Mutating a minibinder against ScpB

The binder covered a mostly helical surface of ScpB, with adjoining loops and a short stretch of strand, that mixes hydrophobic and charged side chains. The target is a subunit of the SMC-Scp complex from Betaproteobacteria, and the binder had 74 residues. All structures and binding effects here were computed, and none was measured.

Target sequence: MSLFLDELTHAKRVLEAVLMASHEALPLDEIVKVFDPPVPMETVRLLLADLGAEWKTRGSCELVQVAGGYRFQTRVEMQPFLDRLSPEKPPKYSRAVMETLAIIAYRQPATRGEIEAIRGVAVSTGILKALEDRSWVEVIGHKDTPGRPALYATTKQFLNDLSLRSLSELPPLAELDAHPALELPEVPQEPIYPEQGRLDHDAEPVLPGETPLPESADAQIFELGAAEAPPTEVPPSPPSPTVH

Starting binder: ETLAEKIAKFLKEGKEDSEDLLYDMLIEIIYRNHHHHHGHHHIAELLSEDGDKAAAYLLAYMLILILTEREEEQ

This is the structural model for those sequences.
Amino acid sequence: MSLFLDELTHAKRVLEAVLMASHEALPLDEIVKVFDPPVPMETVRLLLADLGAEWKTRGSCELVQVAGGYRFQTRVEMQPFLDRLSPEKPPKYSRAVMETLAIIAYRQPATRGEIEAIRGVAVSTGILKALEDRSWVEVIGHKDTPGRPALYATTKQFLNDLSLRSLSELPPLAELDAHPALELPEVPQEPIYPEQGRLDHDAEPVLPGETPLPESADAQIFELGAAEAPPTEVPPSPPSPTVH
Amino acid sequence: ETLAEKIAKFLKEGKEDSEDLLYDMLIEIIYRNHHHHHGHHHIAELLSEDGDKAAAYLLAYMLILILTEREEEQ
């Protein structure tokens, strides 16, 4: 009965080495390709779970799953020591950049004009470029209206950076309104934003005419939890090491 | 206590304007999530084990603020 124990133990060490050597989360589909002959995906999933359990007791790092797949990361308790080695500060994104990101996250696919209607001010090319350069946002098509404006949506790197496995993990705005302990402003109803949020034939299998409310954000992107882009495409463009 | 309640409490008890604090929290948590531990951990520790998920909630709150400000300008 021990015919697989040595092979499974070796396979787990291979996974450990591969994930430690990678700068980015690896999707399960890519991880299984490491093995020749192939290992069944369910076996790899069990090995990853067992590997994750082993690292829970190690104290320095942990194995996590994000939209891009599986990755090792240092535990939060190690942050003070890491800060002494490289006291790097997060880059500052303007308020306009982060507001635009929030709009796209919940109302994608969206054109610049639709984003501007929601923000109430112009959205410069620099704002969208900052989001694209960070790999948080991308153009996924063009709206069938005069000018053929680009349609923007969030990427897998956006999900990785928010530690999300899918857009469905974004909290629906209606749930936030229903939290009795929160004294947030009421979310305005749809009439204050354009109804152009959907191209009926922009290749989404979800009905393009559905509301742009948070629940449609879950239905817009369906590559989540599958093959995933590396998390290294999402370093918040730390400015060159300008820490004093 | 839910994650939403923790965030709301922290924003109200913050020493800064709640909107500015929300931006700072969002950027810090996203950056830490990407770099796996850069940035100050104080906010994430206050949110306990839910700290990794807080970025999504902060993004949602940011959208709510935008929609409310847009309505007031009408």
């Amino acid at each position: 009965m021990s015919l697989f124990l040595d092979e499974l133990t070796h396979a787990k060490r291979v996974l450990e080495a591969v994930l430690m050597a990678s700068h980015e989360a690896l999707p399960l589909d890519e991880i299984v390709k490491v093995f020749d002959p192939p290992v069944p995906m369910e076996t790899v999933r069990l090995l990853l779970a067992d590997l994750g359990a082993e690292w829970k007791t190690r104290g320095s790092c942990e194995l996590v799953q994000v939209a891009g797949g599986y990755r090792f990361q240092t535990r939060v308790e190690m942050q003070p020591f890491l800060d002494r080695l490289s006291p790097e500060k997060p880059p500052k994104y303007s308020r306009a950049v982060m507001e635009t990101l929030a709009i796209i996250a919940y109302r994608q696919p969206a054109t610049r004009g639709e984003i501007e209607a929601i923000r109430g001010v112009a959205v410069s090319t620099g704002i969208l470029k900052a989001l694209e350069d960070r790999s948080w946002v991308e153009v996924i098509g063009h709206k069938d209206t005069p000018g053929r404006p680009a349609l923007y949506a969030t990427t897998k790197q956006f999900l990785n950076d928010l530690s999300l496995r899918s857009l469905s993990e974004l909290p629906p705005l209606a749930e936030l309104d229903a939290h009795p302990a929160l004294e947030l402003p009421e979310v305005p109803q749809e009439p204050i934003y354009p109804e152009q949020g959907r191209l009926d034939h922009d290749a989404e299998p979800v009905l393009p005419g559905e509301t742009p409310l948070p629940e449609s954000a879950d239905a817009q992107i369906f590559e989540l939890g599958a093959a995933e882009a590396p998390p290294t495409e999402v370093p918040p463009s730390p400015p060159s090491p300008t820490v004093h | 206590e839910t994650l939403a309640e923790k965030i709301a409490k922290f924003l109200k008890e913050g020493k800064e304007d709640s909107e500015d604090l929300l931006y700072d929290m969002l950027i810090e948590i996203i950056y830490r999530n990407h770099h796996h531990h850069h940035g100050h951990h104080h906010i994430a520790e206050l949110l306990s084990e839910d700290g990794d998920k807080a970025a999504a909630y902060l993004l949602a709150y940011m959208l709510i603020l935008i929609l409310t400000e847009r309505e007031e300008e009408q």

The starting binder, which had no reliable pose on the target, was the first running best. Mutations always refer to the binder.

Round 1. L26K in helix 2 and L59M in helix 4 replaced leucines whose contacts were unknown. The prediction was that the pair weakened binding. The variant had no reliable pose either. Lysine may have put a charge where a hydrophobic side chain was needed. Both mutations were dropped.

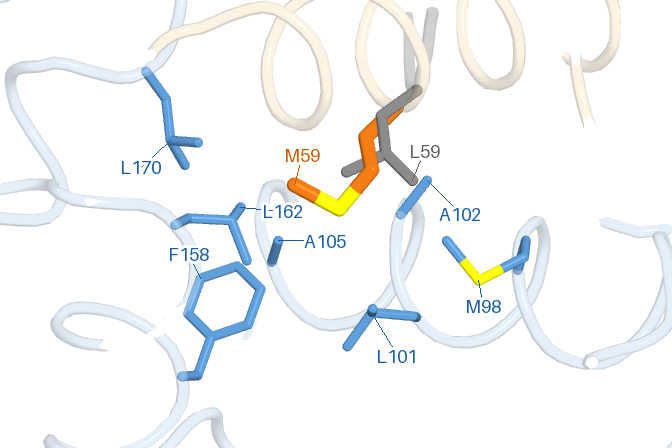
L59M near target M98, L101, A102 and F158, with the old side chain gray, the new one orange and target residues blue. Throughout, dashed lines are the polar contacts of just the one model drawn; the text follows the consensus of the predictions, so the two can differ.

Round 2. H34E in helix 2 and H37N in the following loop replaced histidines with no assignable partners. Next to the running best, this variant was predicted to bind about equally well. Its placement remained uncertain, and it was not kept.

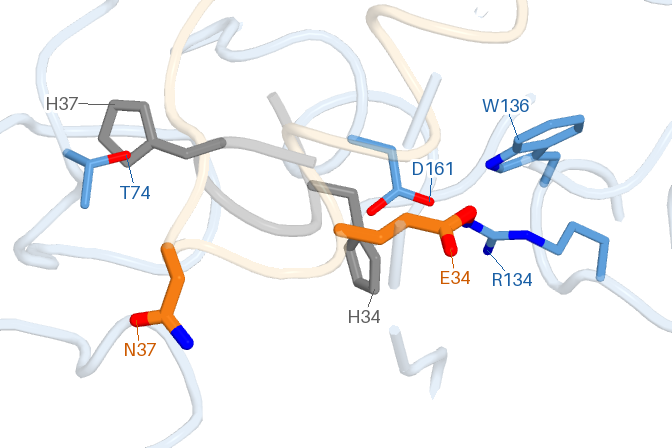
H34E and H37N near target T74, R134, W136 and D161, with the old binder laid onto the new pose.

Round 3. H35F in helix 2, A60W and T68G in helix 4, and Q74I at the C-terminus changed residues with unknown contacts. Introducing them lowered the predicted affinity. No dependable pose emerged. Glycine may have loosened the helix, or tryptophan may have been too bulky. The set was discarded.

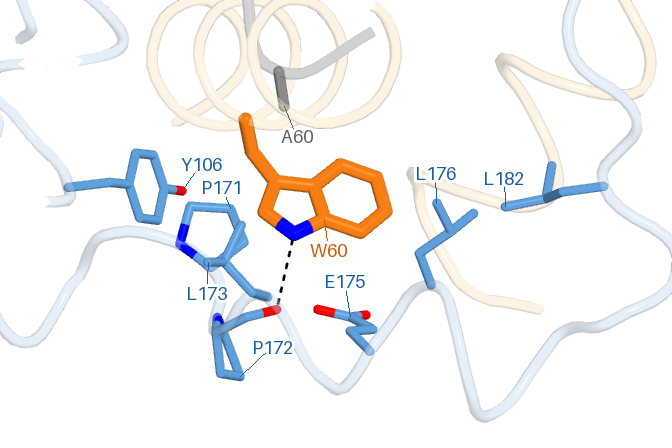
A60W near target Y106, P171, L173 and L176.

Round 4. A60E and L65F altered helix 4, whose partners were still undefined. Their computed effect was to reduce binding. There was again no pose to interpret, though both losing variants at position 60 had enlarged a small alanine. Neither mutation was kept.

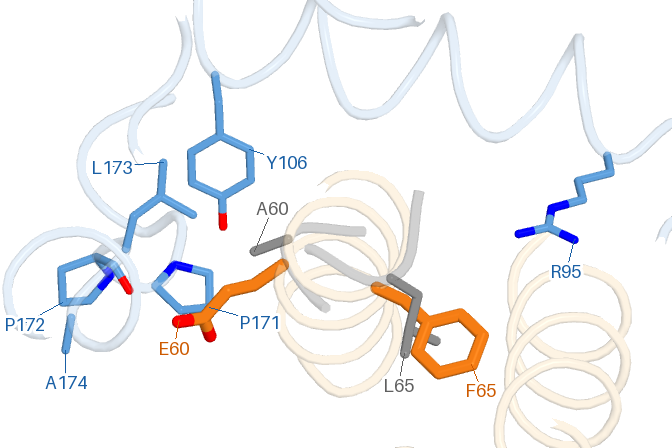
A60E and L65F near target R95, Y106, P171 and L173, with the old binder laid onto the new pose.

Round 5. L59W and M62F put aromatic rings in place of two helix 4 residues with no established contacts. The expectation was that they weakened binding. The pose stayed unresolved, so crowding was only a possible cause. The running best stood.

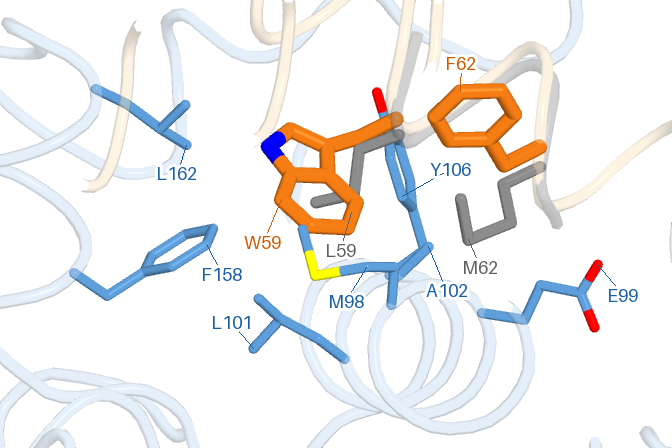
L59W and M62F near target M98, L101, A102 and F158.

Round 6. Y23W in helix 2 and L63R in helix 4 replaced residues that could not be placed against the target. Compared with the running best, the variant bound worse in the prediction and was dropped. It also lacked a reliable pose. Either the larger ring or the new charge could have been responsible.

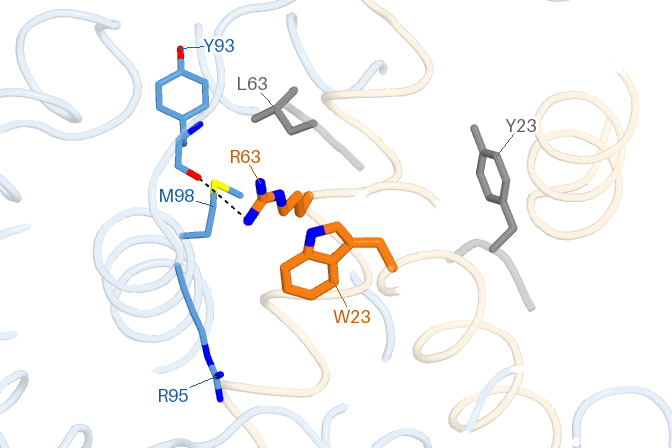
Y23W and L63R with target Y93, R95 and M98, the old binder laid onto the new pose.

Round 7. E5K reversed a charge in helix 1 and A56D added one in helix 4, both at positions with unknown contacts. Introducing the pair lowered the modelled affinity. No trustworthy pose explained the loss, and both were discarded.

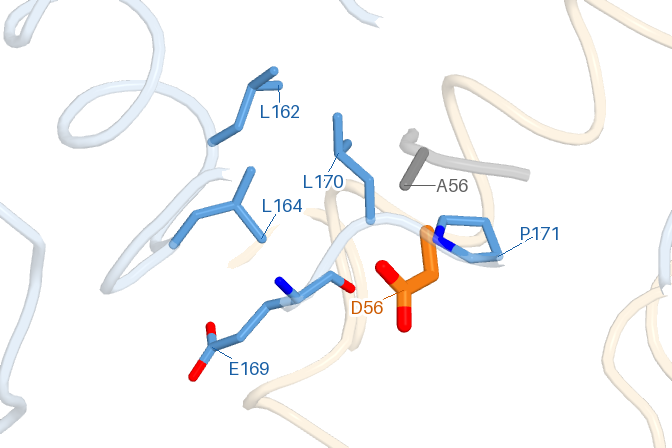
A56D near target L162, L164, L170 and P171.

Round 8. H36G in the loop after helix 2 and L63F in helix 4 replaced residues with no known partners. Their predicted effect was to improve binding. A credible pose appeared, with F63 nestled against target A102, I103, Y106, R107 and L173, while G36 made no lasting contact. This largely hydrophobic pocket probably suited a ring better than round 6's arginine, though glycine's flexibility may also have helped. Both were carried forward.

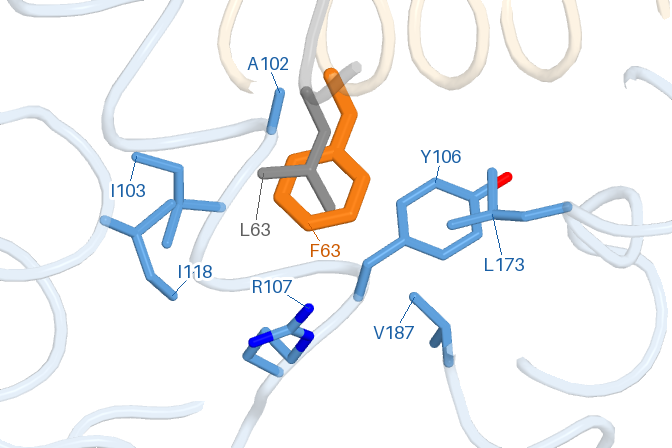
L63F among target A102, I103, Y106, R107 and L173.

Round 9. K15D and H40S changed loops, and Y23L and H34R changed helix 2. K15 had no stable contact, H40 grazed target Q79, Y23 lay on target R95 and M98, and H34 hydrogen-bonded to target D161. The prediction was that the set strengthened binding. R34 formed a salt bridge with D161, rested against target Q157 and hydrogen-bonded to the backbone of target R134. L23 kept the tyrosine's partners, S40 brushed target V76 and Q79, and D15 stayed free. The pose shifted, bringing binder R70 onto target I118 and breaking binder D52's hydrogen bond to target Q73. The salt bridge was a plausible but unisolated cause. All four were kept.

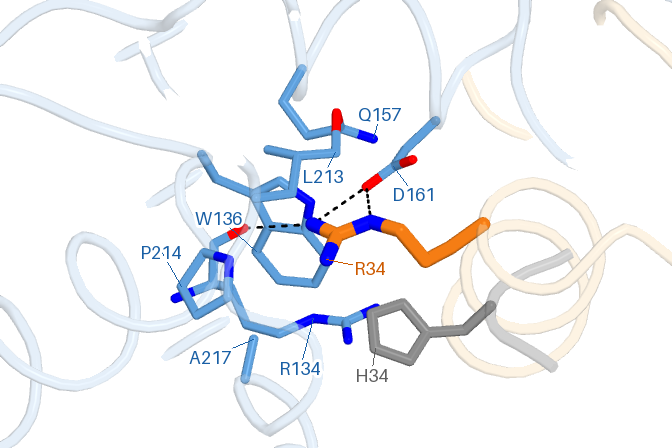
H34R near target R134, W136, Q157 and D161.

Round 10. I30Q and A56N made two hydrophobic positions polar. I30 in helix 2 had touched target W136, D161 and L162, and A56 in helix 4 had touched target L164 and P171. Next to the running best, the variant was predicted to bind far worse. The pose became unreliable, probably because amides are costly to bury against nonpolar surfaces, as round 7's aspartate may have been. Both were dropped.

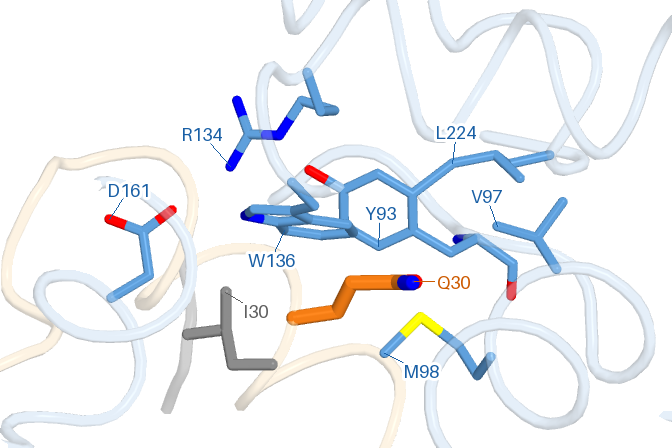
I30Q near target M98, W136 and D161, with the variant laid onto the earlier design's pose.

Round 11. I30M revisited the isoleucine lying on target W136, D161 and L162, and Y61F removed the hydroxyl from a helix 4 ring lying on target L176. Introducing them raised the predicted affinity. M30 additionally reached target L101 and F158, and F61 added target L182. In the shifted pose, binder Y31 met target E88, while binder E69 came near the like-charged target E99. Fuller hydrophobic packing probably explained the gain, and both mutations stayed.

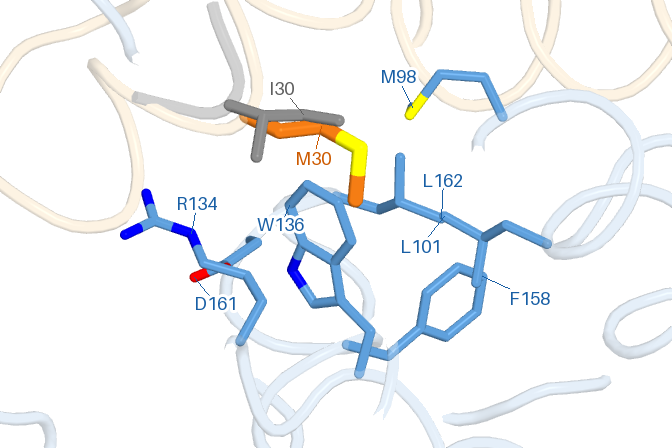
I30M among target L101, W136, F158, D161 and L162.

Round 12. K12R in helix 1 replaced a lysine that skimmed target A181, and T68Q in helix 4 replaced a threonine with no persistent contact. Their computed effect was to improve binding. R12 settled against A181, and Q68 hydrogen-bonded to the backbone of target L182. The pose moved, with binder R70 gaining target G120 and binder Y31 leaving target E88. The longer side chains may have secured this edge of the interface. Both were kept.

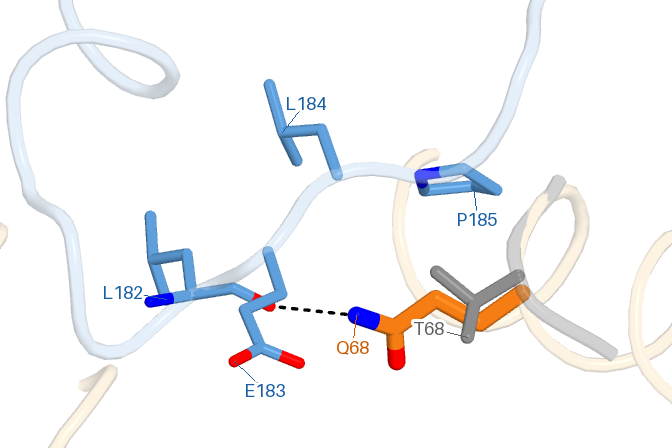
T68Q beside target L182, E183, L184 and P185.

Round 13. Y57W and F61L changed two helix 4 rings. Y57 had rested on target P171 and L176, and F61 on target L176 and L182. The prediction was that the pair weakened binding. W57 found no new partners, and L61 only grazed L176. As the pose shifted, binder A55 left target L162 and Q68 lost its hydrogen bond. Leucine was probably too small to replace the ring, and the variant was dropped.

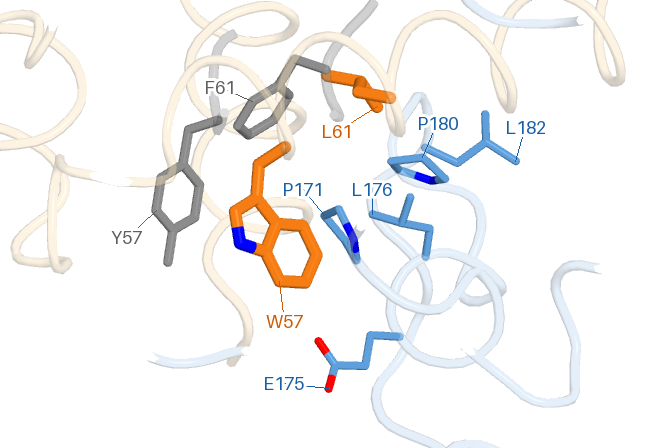
Y57W and F61L near target P171, L176 and L182.

Round 14. E5L in helix 1 replaced a hydrogen-bond partner of target H179. N33D in helix 2 replaced an asparagine that hydrogen-bonded to target S163, to the backbone of target D161 and, through its own backbone, to target R71. Against the running best, the variant was modelled to bind far worse. L5 still touched H179 without the bond, but D33 had no lasting contact. Binder R32 and R34 also lost target Q79 and R134, respectively. Aspartate lacks asparagine's amide donor and was probably repelled by D161, although E5L may have contributed. Neither was kept.

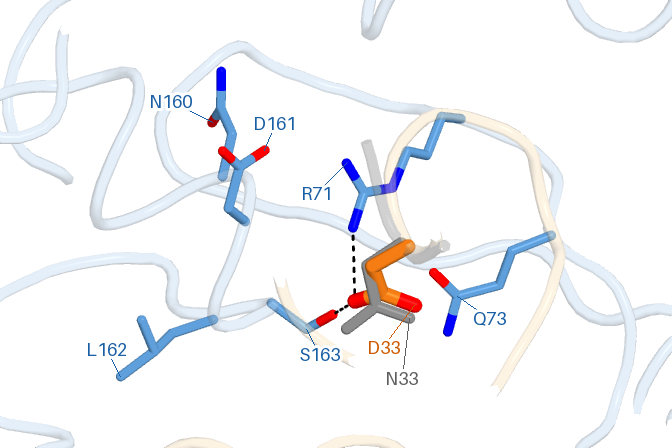
N33D near target R71, D161 and S163.

Round 15. E19M in helix 2 replaced a glutamate salt-bridged to target R95, and A55L enlarged a helix 4 alanine touching target L162. Introducing them sharply lowered the predicted affinity. M19 hardly reached R95, while L55 still touched L162. The pose shifted, costing Q68 its hydrogen bond but separating binder E69 from target E99. The lost salt bridge, or leucine wedging the helix away, could have explained the drop. Both were discarded.

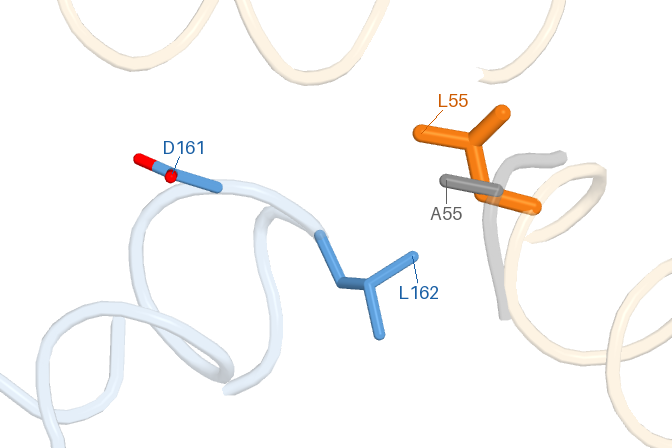
A55L beside target D161 and L162, with the old binder laid onto the new pose.

Round 16. H37Q changed a loop histidine lying on target L82, and L67E changed a helix 4 leucine that brushed target I118. Their expected effect was to improve binding. Q37 kept L82 and hydrogen-bonded to target Q79, while E67 formed a salt bridge with target R107. In the shifted pose, binder G36 hydrogen-bonded to target T74, and binder H38 to target V76 and Q79. Binder R32 left Q79 and A55 left target L162. The new polar pairings probably outweighed those losses, and both mutations were kept.

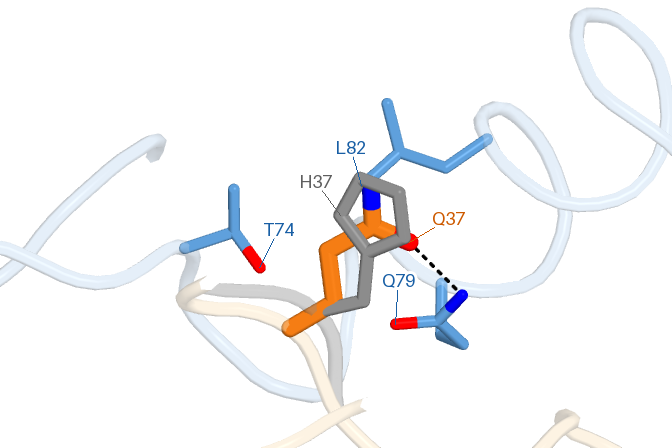
H37Q near target T74, Q79 and L82, with the old binder laid onto the new pose.

The round 16 variant was the overall best, with a confidently modelled interface and far better predicted binding than the start.

Final binder: ETLAEKIAKFLREGDEDSEDLLLDMLIEIMYRNRHGQHGSHHIAELLSEDGDKAAAYLLAFMFILIEQEREEEQ

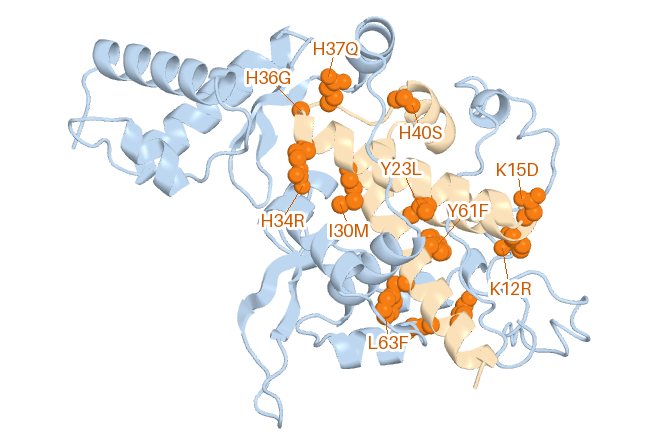
The final complex, with the target pale blue, the binder pale orange and side chains that differ from the start as orange spheres.

Because mutations came in groups, individual preferences remain inferences. The predictions favored a hydrophobic core from binder helices 2 and 4: a ring at 63 against target A102, I103 and Y106, methionine at 30 against target L101, W136 and F158, and phenylalanine at 61 over target L176 and L182. Binder L26, L59 and M62 covered the target's M98 to A102 stretch, and small alanines at 56 and 60 sat against target P171.

Around that core, the predictions favored matched polar groups: acids at binder 19 and 20 for target R95, glutamate at 67 for target R107, arginine at 34 and neutral asparagine at 33 beside target D161, and a loop with G36, Q37 and H38 hydrogen-bonding along target T74 to Q79. They disfavored variants that put polar or charged groups into the core, enlarged the alanines at 55, 56 or 60, shrank the ring at 61, made position 33 acidic or removed the acid at 19.